User: The target is a bacterial protein containing a response regulator receiver domain, and the binder is an antibody Fv.

Target: MVQAPTLLLIDDDADDQEIFSIALQNISTLIRFVISDNCKEALEKLTKDKMFKPDFIFLDLNMPGMSGSQCLAEIKKQKRLKHIPVIIYTTSSGQRDKEETKKLGANYFLTKPTDINKLITILKKILSGEEKFVEAQ

Starting design: VH: EVQLVQSGAEVKKPGSSVKVSCKASGGTFRRSLISWVRQAPGQGLEWMGGIFLLLDLLNYAQKFQGRVTITADESTSTAYMELSSLRSEDTAVYYCARYPFSYDTFPIWGQGTLVTVSS VL: NFMLTQPHSVSESPGKTVTISCTRSSGNIDNSPVYWYQQRPGSAPTTVIYRANVEPSGVPDRFSGSIDSSSNSASLTISGLKTEDEADYYCQSLEFLILLSVFGGGTKLTVL

Modelled complex:
């Protein structure tokens, strides 16, 4: 990794937020990581600070209020934001969710792994620019 | 604001045990690593072990393996460190520290608990 | 497991810059959280750097941290030294997944 990226996670589950942070620190302690508990907070951060340009957005589908699918649609509406890769990161593994989010412009679909070592492995692939994202078993 | 409050100073005889408590307030206890560190007079910081409830992790430094027991009670947000078979060289200040991993959070330390081992 | 090596002491004049090194004996220092603590006599340690290069709020901007992958080391740099910076400084590296933590031996900073 030549330059450490900035990642934005949009997820209301505090345990999942912590696990994600731990996984990133085991890849590189220099990775910048920003968390938003909901989409409205995330959009506010992205729009208020035009210097804030995450290299990846990880988006949970199952959030109270604005759903992850609605959030994805809002992100992709904005010219400034639509080119940021959005990885769906969710407990869901249904084919309908995968197809719907793909239609809305998600770049990848990742079912939350049950094992932190699997999460670290997958995140390394995503951050290295490998094009294959596969549902983890 | 997260705070760690430790139990008070103790004087112990050689061969006995001591159990130091560390109560966390603010933040979520299970999502933090609680680490135990001691410092003998005039000496450096020495890691003893830690517990992390979210991932069910528990480990001890090799030096203390077999003498130290670290536990936690999530319902009271309290961690405990028990050191057995005390010797005079165990006289030290015992600290707990909380390591959160959320963005923009950093380790905080308890106030320390002086344990004096003397006959 | 691994060791962290710090100089035993460093000294420098007020207004100058000092760098305290922390070299890891094995395993890549980049792949583990690195922390720096300041400890004054009679007080608990306080965090001055976390995640290798981030200052907590309330820590002066003149404190900075860095990682050098080629030497497998972390550094704490204090610019514009003040007499209140005189303290002991410790680095710490944490192998999180096995819950193994190591402290450096500490560095006494004298400002004179």
């Amino acid at each position: 990794m030549v330059q450490a990226p900035t990642l934005l996670l949009i997820d209301d589950d505090a345990d999942d937020q912590e696990i994600f942070s731990i996984a990133l620190q085991n890849i590189s302690t220099l990775i910048r990581f920003v968390i938003s508990d909901n989409c409205k907070e995330a959009l506010e951060k992205l729009t208020k600070d035009k210097m804030f340009k995450p290299d990846f957005i990880f988006l949970d589908l199952n959030m109270p209020g604005m759903s992850g699918s609605q959030c994805l649609a809002e992100i992709k509406k904005q010219k400034r934001l639509k080119h940021i890769p959005v990885i769906i990161y969710t407990t869901s593994s249904g084919q309908r969710d995968k197809e719907e989010t793909k239609k809305l412009g998600a770049n990848y679909f990742l079912t939350k792994p049950t094992d932190i070592n699997k999460l670290i492995t997958i995140l390394k692939k995503i951050l290295s620019g490998e094009e294959k994202f596969v549902e983890a078993q | 604001e997260v705070q760690l409050v430790q139990s008070g100073a103790e004087v112990k005889k050689p061969g006995s045990s001591v159990k130091v408590s560390c109560k966390a307030s603010g933040g979520t206890f299970r999502r933090s690593l609680i680490s135990w560190v001691r410092q003998a007079p005039g000496q450096g910081l020495e890691w003893m072990g830690g517990i992390f409830l979210l991932l069910d992790l528990l480990n001890y430094a090799q030096k203390f393996q077999g003498r130290v027991t670290i536990t936690a009670d999530e319902s009271t947000s309290t961690a405990y460190m028990e050191l057995s078979s005390l010797r005079s060289e165990d006289t030290a200040v015992y600290y707990c520290a909380r390591y959160p991993f959320s963005y923009d959070t950093f380790p905080i330390w308890g106030q320390g608990t002086l344990v004096t081992v003397s006959s | 497991n691994f060791m962290l090596t710090q100089p035993h002491s460093v000294s420098e004049s007020p207004g100058k810059t000092v760098t305290i090194s922390c070299t890891r004996s094995s395993g890549n220092i980049d792949n583990s959280p690195v922390y720096w603590y300041q400890q004054r006599p009679g007080s608990a340690p306080t965090t001055v750097i976390y995640r290798a290069n981030v200052e907590p709020s309330g820590v002066p901007d003149r404190f900075s941290g860095s990682i050098d992958s080629s030497s497998n080391s972390a550094s704490l740099t204090i610019s514009g030294l003040k007499t209140e910076d005189e303290a002991d400084y410790y680095c710490q590296s944490l192998e999180f997944l096995i819950l193994l933590s190591v402290f450096g031996g500490g560095t006494k900073l004298t400002v004179l």

What is the site like?

Expert: It centres on a helix bearing acidic D15 and E18, hydrophobic I19 and I22, and polar Q25 and N26, with a loop, a strand and another helix nearby. All structures and outcomes here come from computational predictions of the interface, not from measurements. Numbering is sequential along each chain, and each trial is compared with the reference, the best design so far.

User: The first trial combines heavy-chain R to T at position 31, light-chain A to V at position 52 and light-chain L to F at position 97. R31 lies against target A14, D15 and E18, forming a salt bridge with D15. A52 grazes target T29 and L30, and L97 contacts target N26, I116 and I120. Is the variant predicted to bind less well?

Expert: Yes, far less well. No reliable pose emerges. Losing the salt bridge or crowding the second helix could be responsible, but the substitutions cannot be separated.

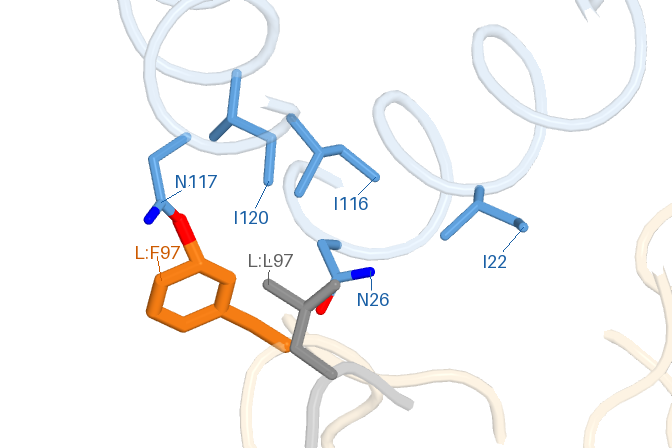
Light-chain L to F at position 97 near target N26, I116 and I120, with the old side chain gray, the new one orange and target residues blue. Dashes in these pictures mark polar contacts in a single prediction; a bond that most other predictions lack is treated as absent in the text.

User: Next come heavy-chain F to Y at position 52, heavy-chain L to V at position 54 and light-chain R to H at position 51. F52 contacts target I22, L54 meets target D15, E18 and I19, and R51 brushes target Q25 and T29. Do you estimate that this strengthens, weakens or preserves binding?

Expert: Weakens it greatly, by this estimate. The pose is too uncertain to read. The fit against the helix may suffer, though no single substitution can be blamed.

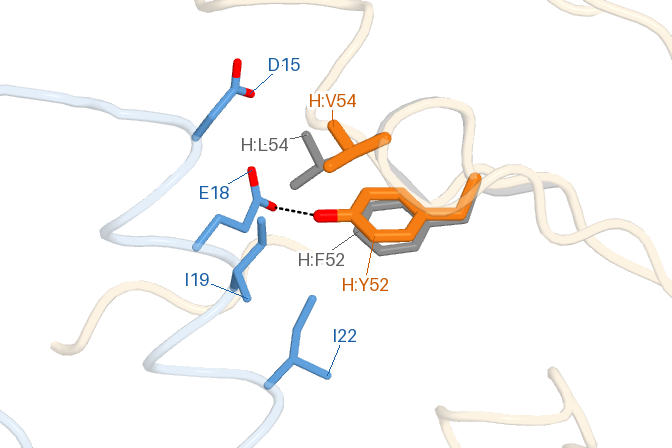
Heavy-chain F to Y at position 52 and L to V at position 54, near target D15, E18, I19 and I22.

User: Heavy-chain S102 hydrogen-bonds to target E18 through both backbone and side chain. Where does S to A at position 102 stand?

Expert: About level with the reference in predicted binding, so serine stays. The backbone bond survives, suggesting the hydroxyl adds little.

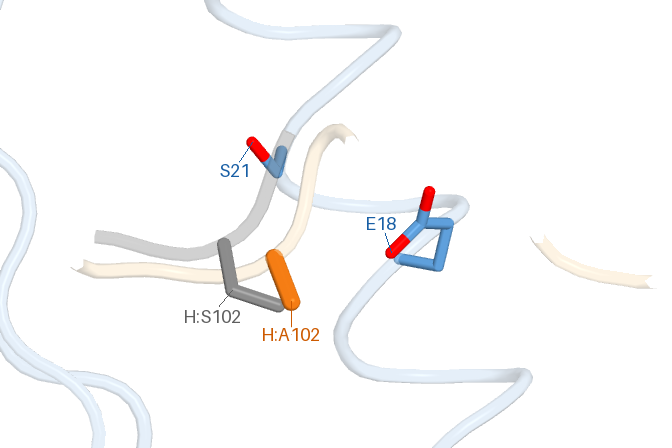
Heavy-chain S to A at position 102, beside target E18 and S21.

User: Light-chain Y35 just reaches target Q25. Does Y to F at position 35 make the binder less effective?

Expert: No, about equally effective as modelled, and tyrosine stays. Phenylalanine makes no consistent target contact, so that slight touch seems dispensable.

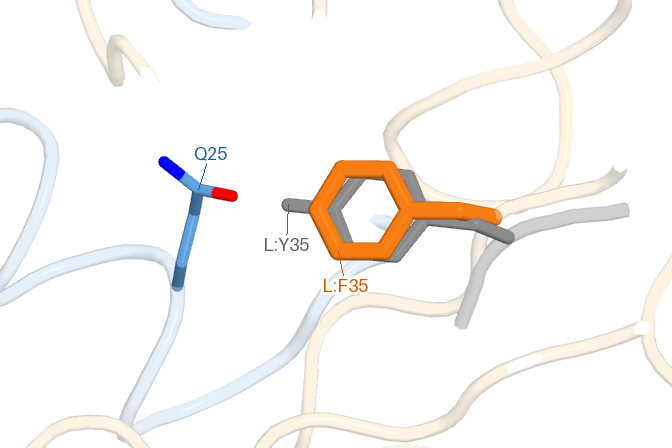
Light-chain Y to F at position 35, with target Q25.

User: Light-chain F96 rests against target I22. With F to I at position 96, does the variant bind less or more avidly?

Expert: Far more avidly, by prediction, and it becomes the reference. I96 still contacts target I22, now joined by heavy-chain L55. Heavy-chain F101 gains packing and a backbone hydrogen bond with target Q25, giving up its packing against E18 and its backbone bond to S21. Removing the bulky ring may let the neighbouring loops settle better on the helix.

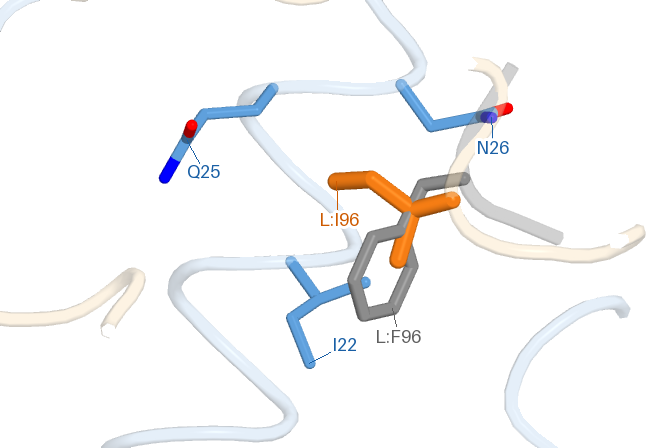
Light-chain F to I at position 96, near target I22, Q25 and N26.

User: Heavy-chain S to Y at position 102 replaces the serine bonded to target E18. Is this variant expected to bind less well?

Expert: Yes, less well. Tyrosine keeps the backbone bond and adds packing against target Q17 and I35, so the contacts alone don't explain the drop. Since alanine is tolerated, bulk is a likelier cause than the lost side-chain bond.

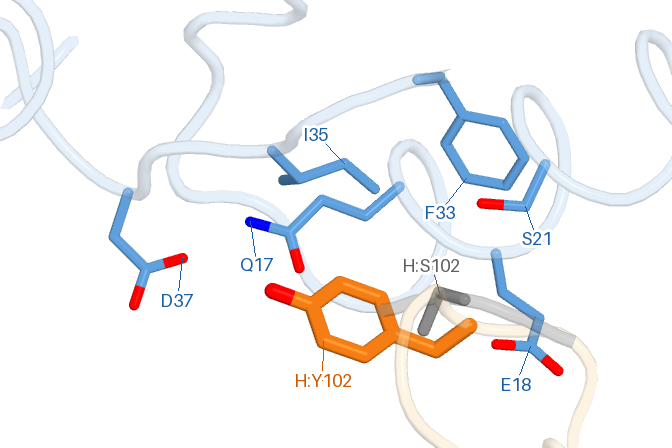
Heavy-chain S to Y at position 102, near target Q17, E18 and I35.

User: Heavy-chain F101 lies against target I22 and Q25, and its backbone bonds to E18 and Q25. What is your estimate for F to V at position 101?

Expert: It sharply weakens predicted binding. Valine only skims target E18, and light-chain R51 loses contact with target F33. A short, beta-branched side chain may be unable to hold this loop against the helix.

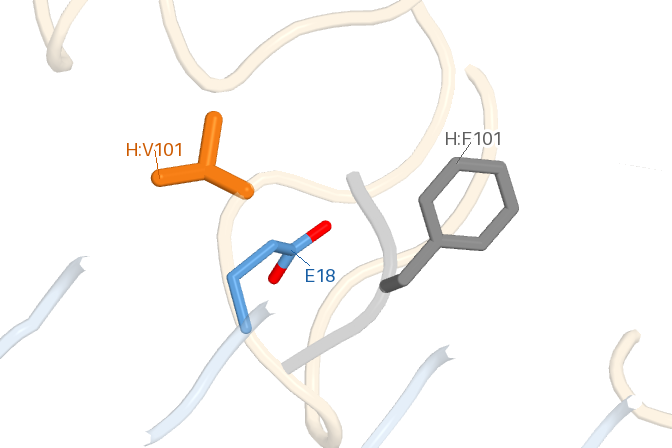
Heavy-chain F to V at position 101 near target E18, with the old binder laid onto the new pose.

User: Now take heavy-chain P to R at position 100, heavy-chain S to K at position 102 and light-chain V to Q at position 54. P100 grazes target E18, S102 hydrogen-bonds to it, and V54 has no lasting target contact. Where does this variant stand?

Expert: Ahead of the reference in predicted binding, so all three carry forward. R100 packs against target E18 and forms a salt bridge with it. K102 hydrogen-bonds to target Q17 and contacts I35, while Q54 brushes target R32. A positive charge beside the acidic helix plausibly helps, but this trial does not isolate it.

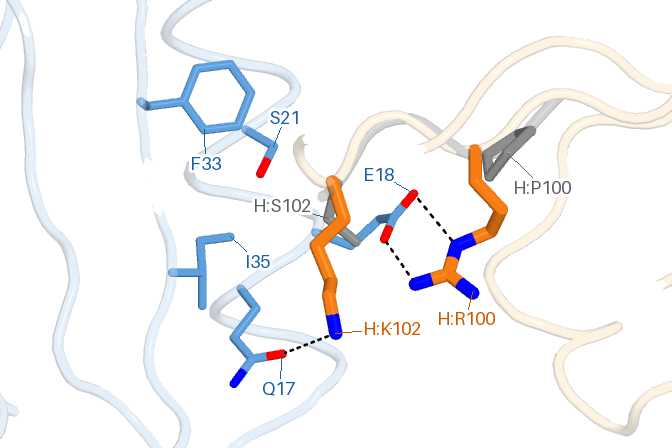
Heavy-chain P to R at position 100 and S to K at position 102, near target Q17, E18 and I35.

User: Heavy-chain F to Q at position 101 removes the ring lying on target I22 and Q25. Is the binder less effective?

Expert: No, it is computed to be about equally effective, and phenylalanine stays. Glutamine packs against target S21, I22 and Q25, keeping the backbone bond to E18 but not to Q25. Heavy-chain K102 also gains a backbone bond to target E18. Given the valine result, reach seems to matter more than aromaticity.

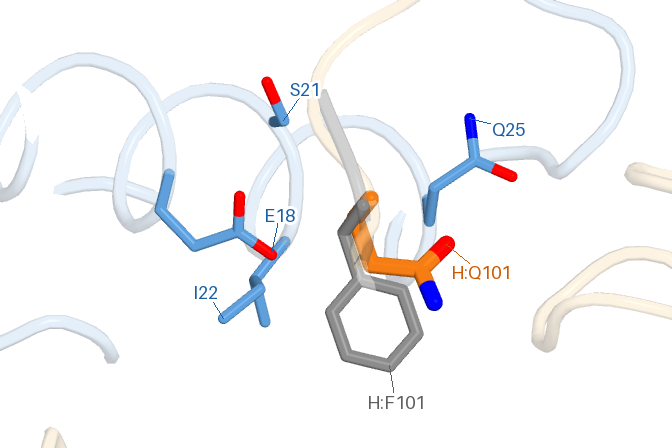
Heavy-chain F to Q at position 101, near target E18, S21, I22 and Q25.

User: Heavy-chain K102 engages target Q17 and I35. With K to A at position 102, does the variant bind less or more avidly?

Expert: More avidly in the prediction, making it the reference. Alanine nestles against target Q17 and E18. Heavy-chain Y103 leaves target F33 and V34, packs against Q17, and hydrogen-bonds to Q17 and D37. Alanine only matches serine in the earlier background, so the gain may come from removing lysine's bulk and making room for Y103.

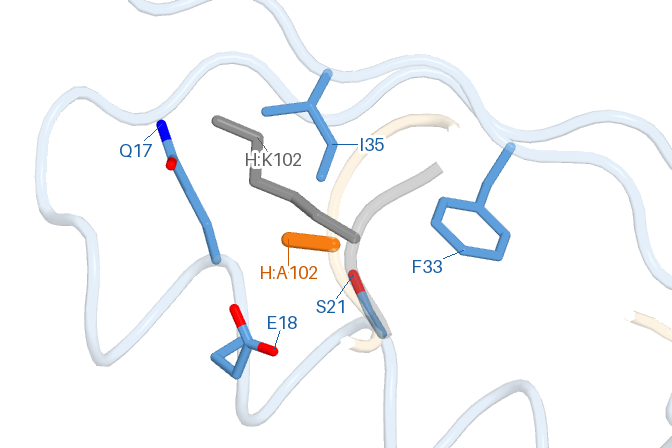
Heavy-chain K to A at position 102, near target Q17, E18 and I35.

User: Light-chain I96 contacts target I22. Does I to S at position 96 give a variant that binds less well?

Expert: No, about as well by prediction, and isoleucine stays. Serine trades that contact for a hydrogen bond to target N26. Heavy-chain F101 gains packing against target S21, and heavy-chain A102 a backbone bond to target E18, which may compensate.

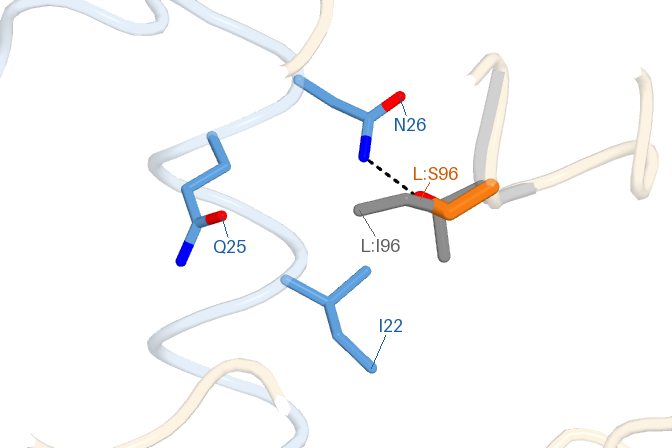
Light-chain I to S at position 96, near target I22, Q25 and N26.

User: At that same contact with target I22, does light-chain I to V at position 96 strengthen, weaken or preserve binding?

Expert: Preserves it, by this estimate, leaving the reference unchanged. Valine still reaches I22. With isoleucine, serine and valine comparable, being smaller than phenylalanine appears to be what counts.

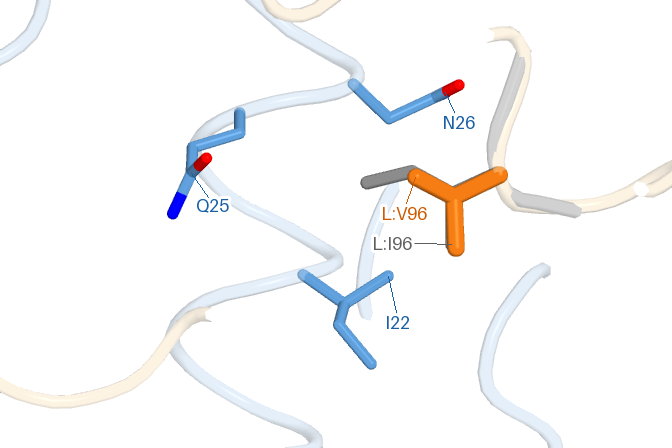
Light-chain I to V at position 96, near target I22, Q25 and N26.

User: Light-chain D30 shares a backbone-to-backbone hydrogen bond with target T29. Where does D to Y at position 30 stand?

Expert: Roughly level with the reference in computed binding, so aspartate stays. Tyrosine makes the same bond, which probably explains why the side chain matters little.

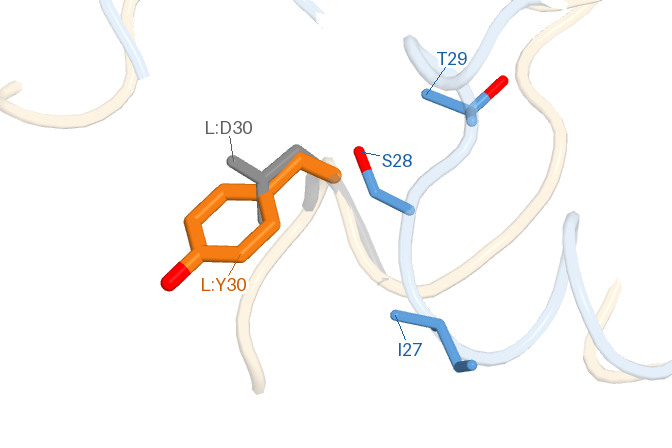
Light-chain D to Y at position 30, near target I27, S28 and T29.

User: Light-chain N31 lightly touches target Q25, N26 and I27. Does N to T at position 31 render the binder less effective?

Expert: No, about equally effective as modelled, and asparagine stays. Threonine skims the same residues plus target S28, while light-chain I67 loses contact with target L30. This edge seems tolerant.

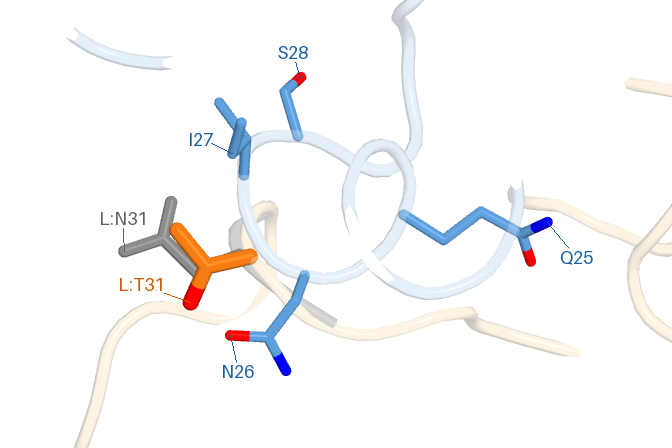
Light-chain N to T at position 31, near target Q25, N26, I27 and S28.

User: Which design is best overall?

Expert: The one with heavy-chain R100 and A102 and light-chain Q54 and I96. It is predicted to bind far better than the start, with a confidently modelled interface.

Final design: VH: EVQLVQSGAEVKKPGSSVKVSCKASGGTFRRSLISWVRQAPGQGLEWMGGIFLLLDLLNYAQKFQGRVTITADESTSTAYMELSSLRSEDTAVYYCARYRFAYDTFPIWGQGTLVTVSS VL: NFMLTQPHSVSESPGKTVTISCTRSSGNIDNSPVYWYQQRPGSAPTTVIYRANQEPSGVPDRFSGSIDSSSNSASLTISGLKTEDEADYYCQSLEILILLSVFGGGTKLTVL

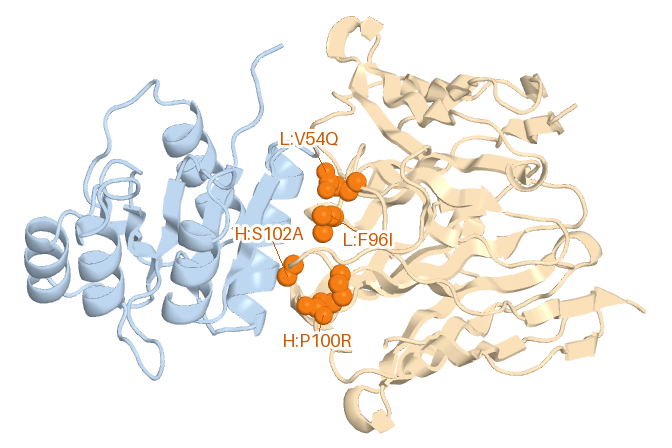
The whole final complex, with the target pale blue, the binder pale orange and side chains that differ from the start as orange spheres.

User: What does this target want from a binder?

Expert: The predictions favor a design that meets the helix's acids with positive charges: heavy-chain R30 and R31 at target D15, and heavy-chain R100 at target E18. Heavy-chain F52 and F101 and light-chain I96 surround target I22, while light-chain L97 reaches target I116.

The clearest preferences are for a long side chain, phenylalanine or glutamine, at heavy-chain 101, a small one at heavy-chain 102, and something smaller than phenylalanine at light-chain 96. The predictions argue against valine at heavy-chain 101 and against tyrosine or lysine at 102. They also suggest caution with heavy-chain R31, F52 and L54 and light-chain R51, A52 and L97, although those are changed only in groups.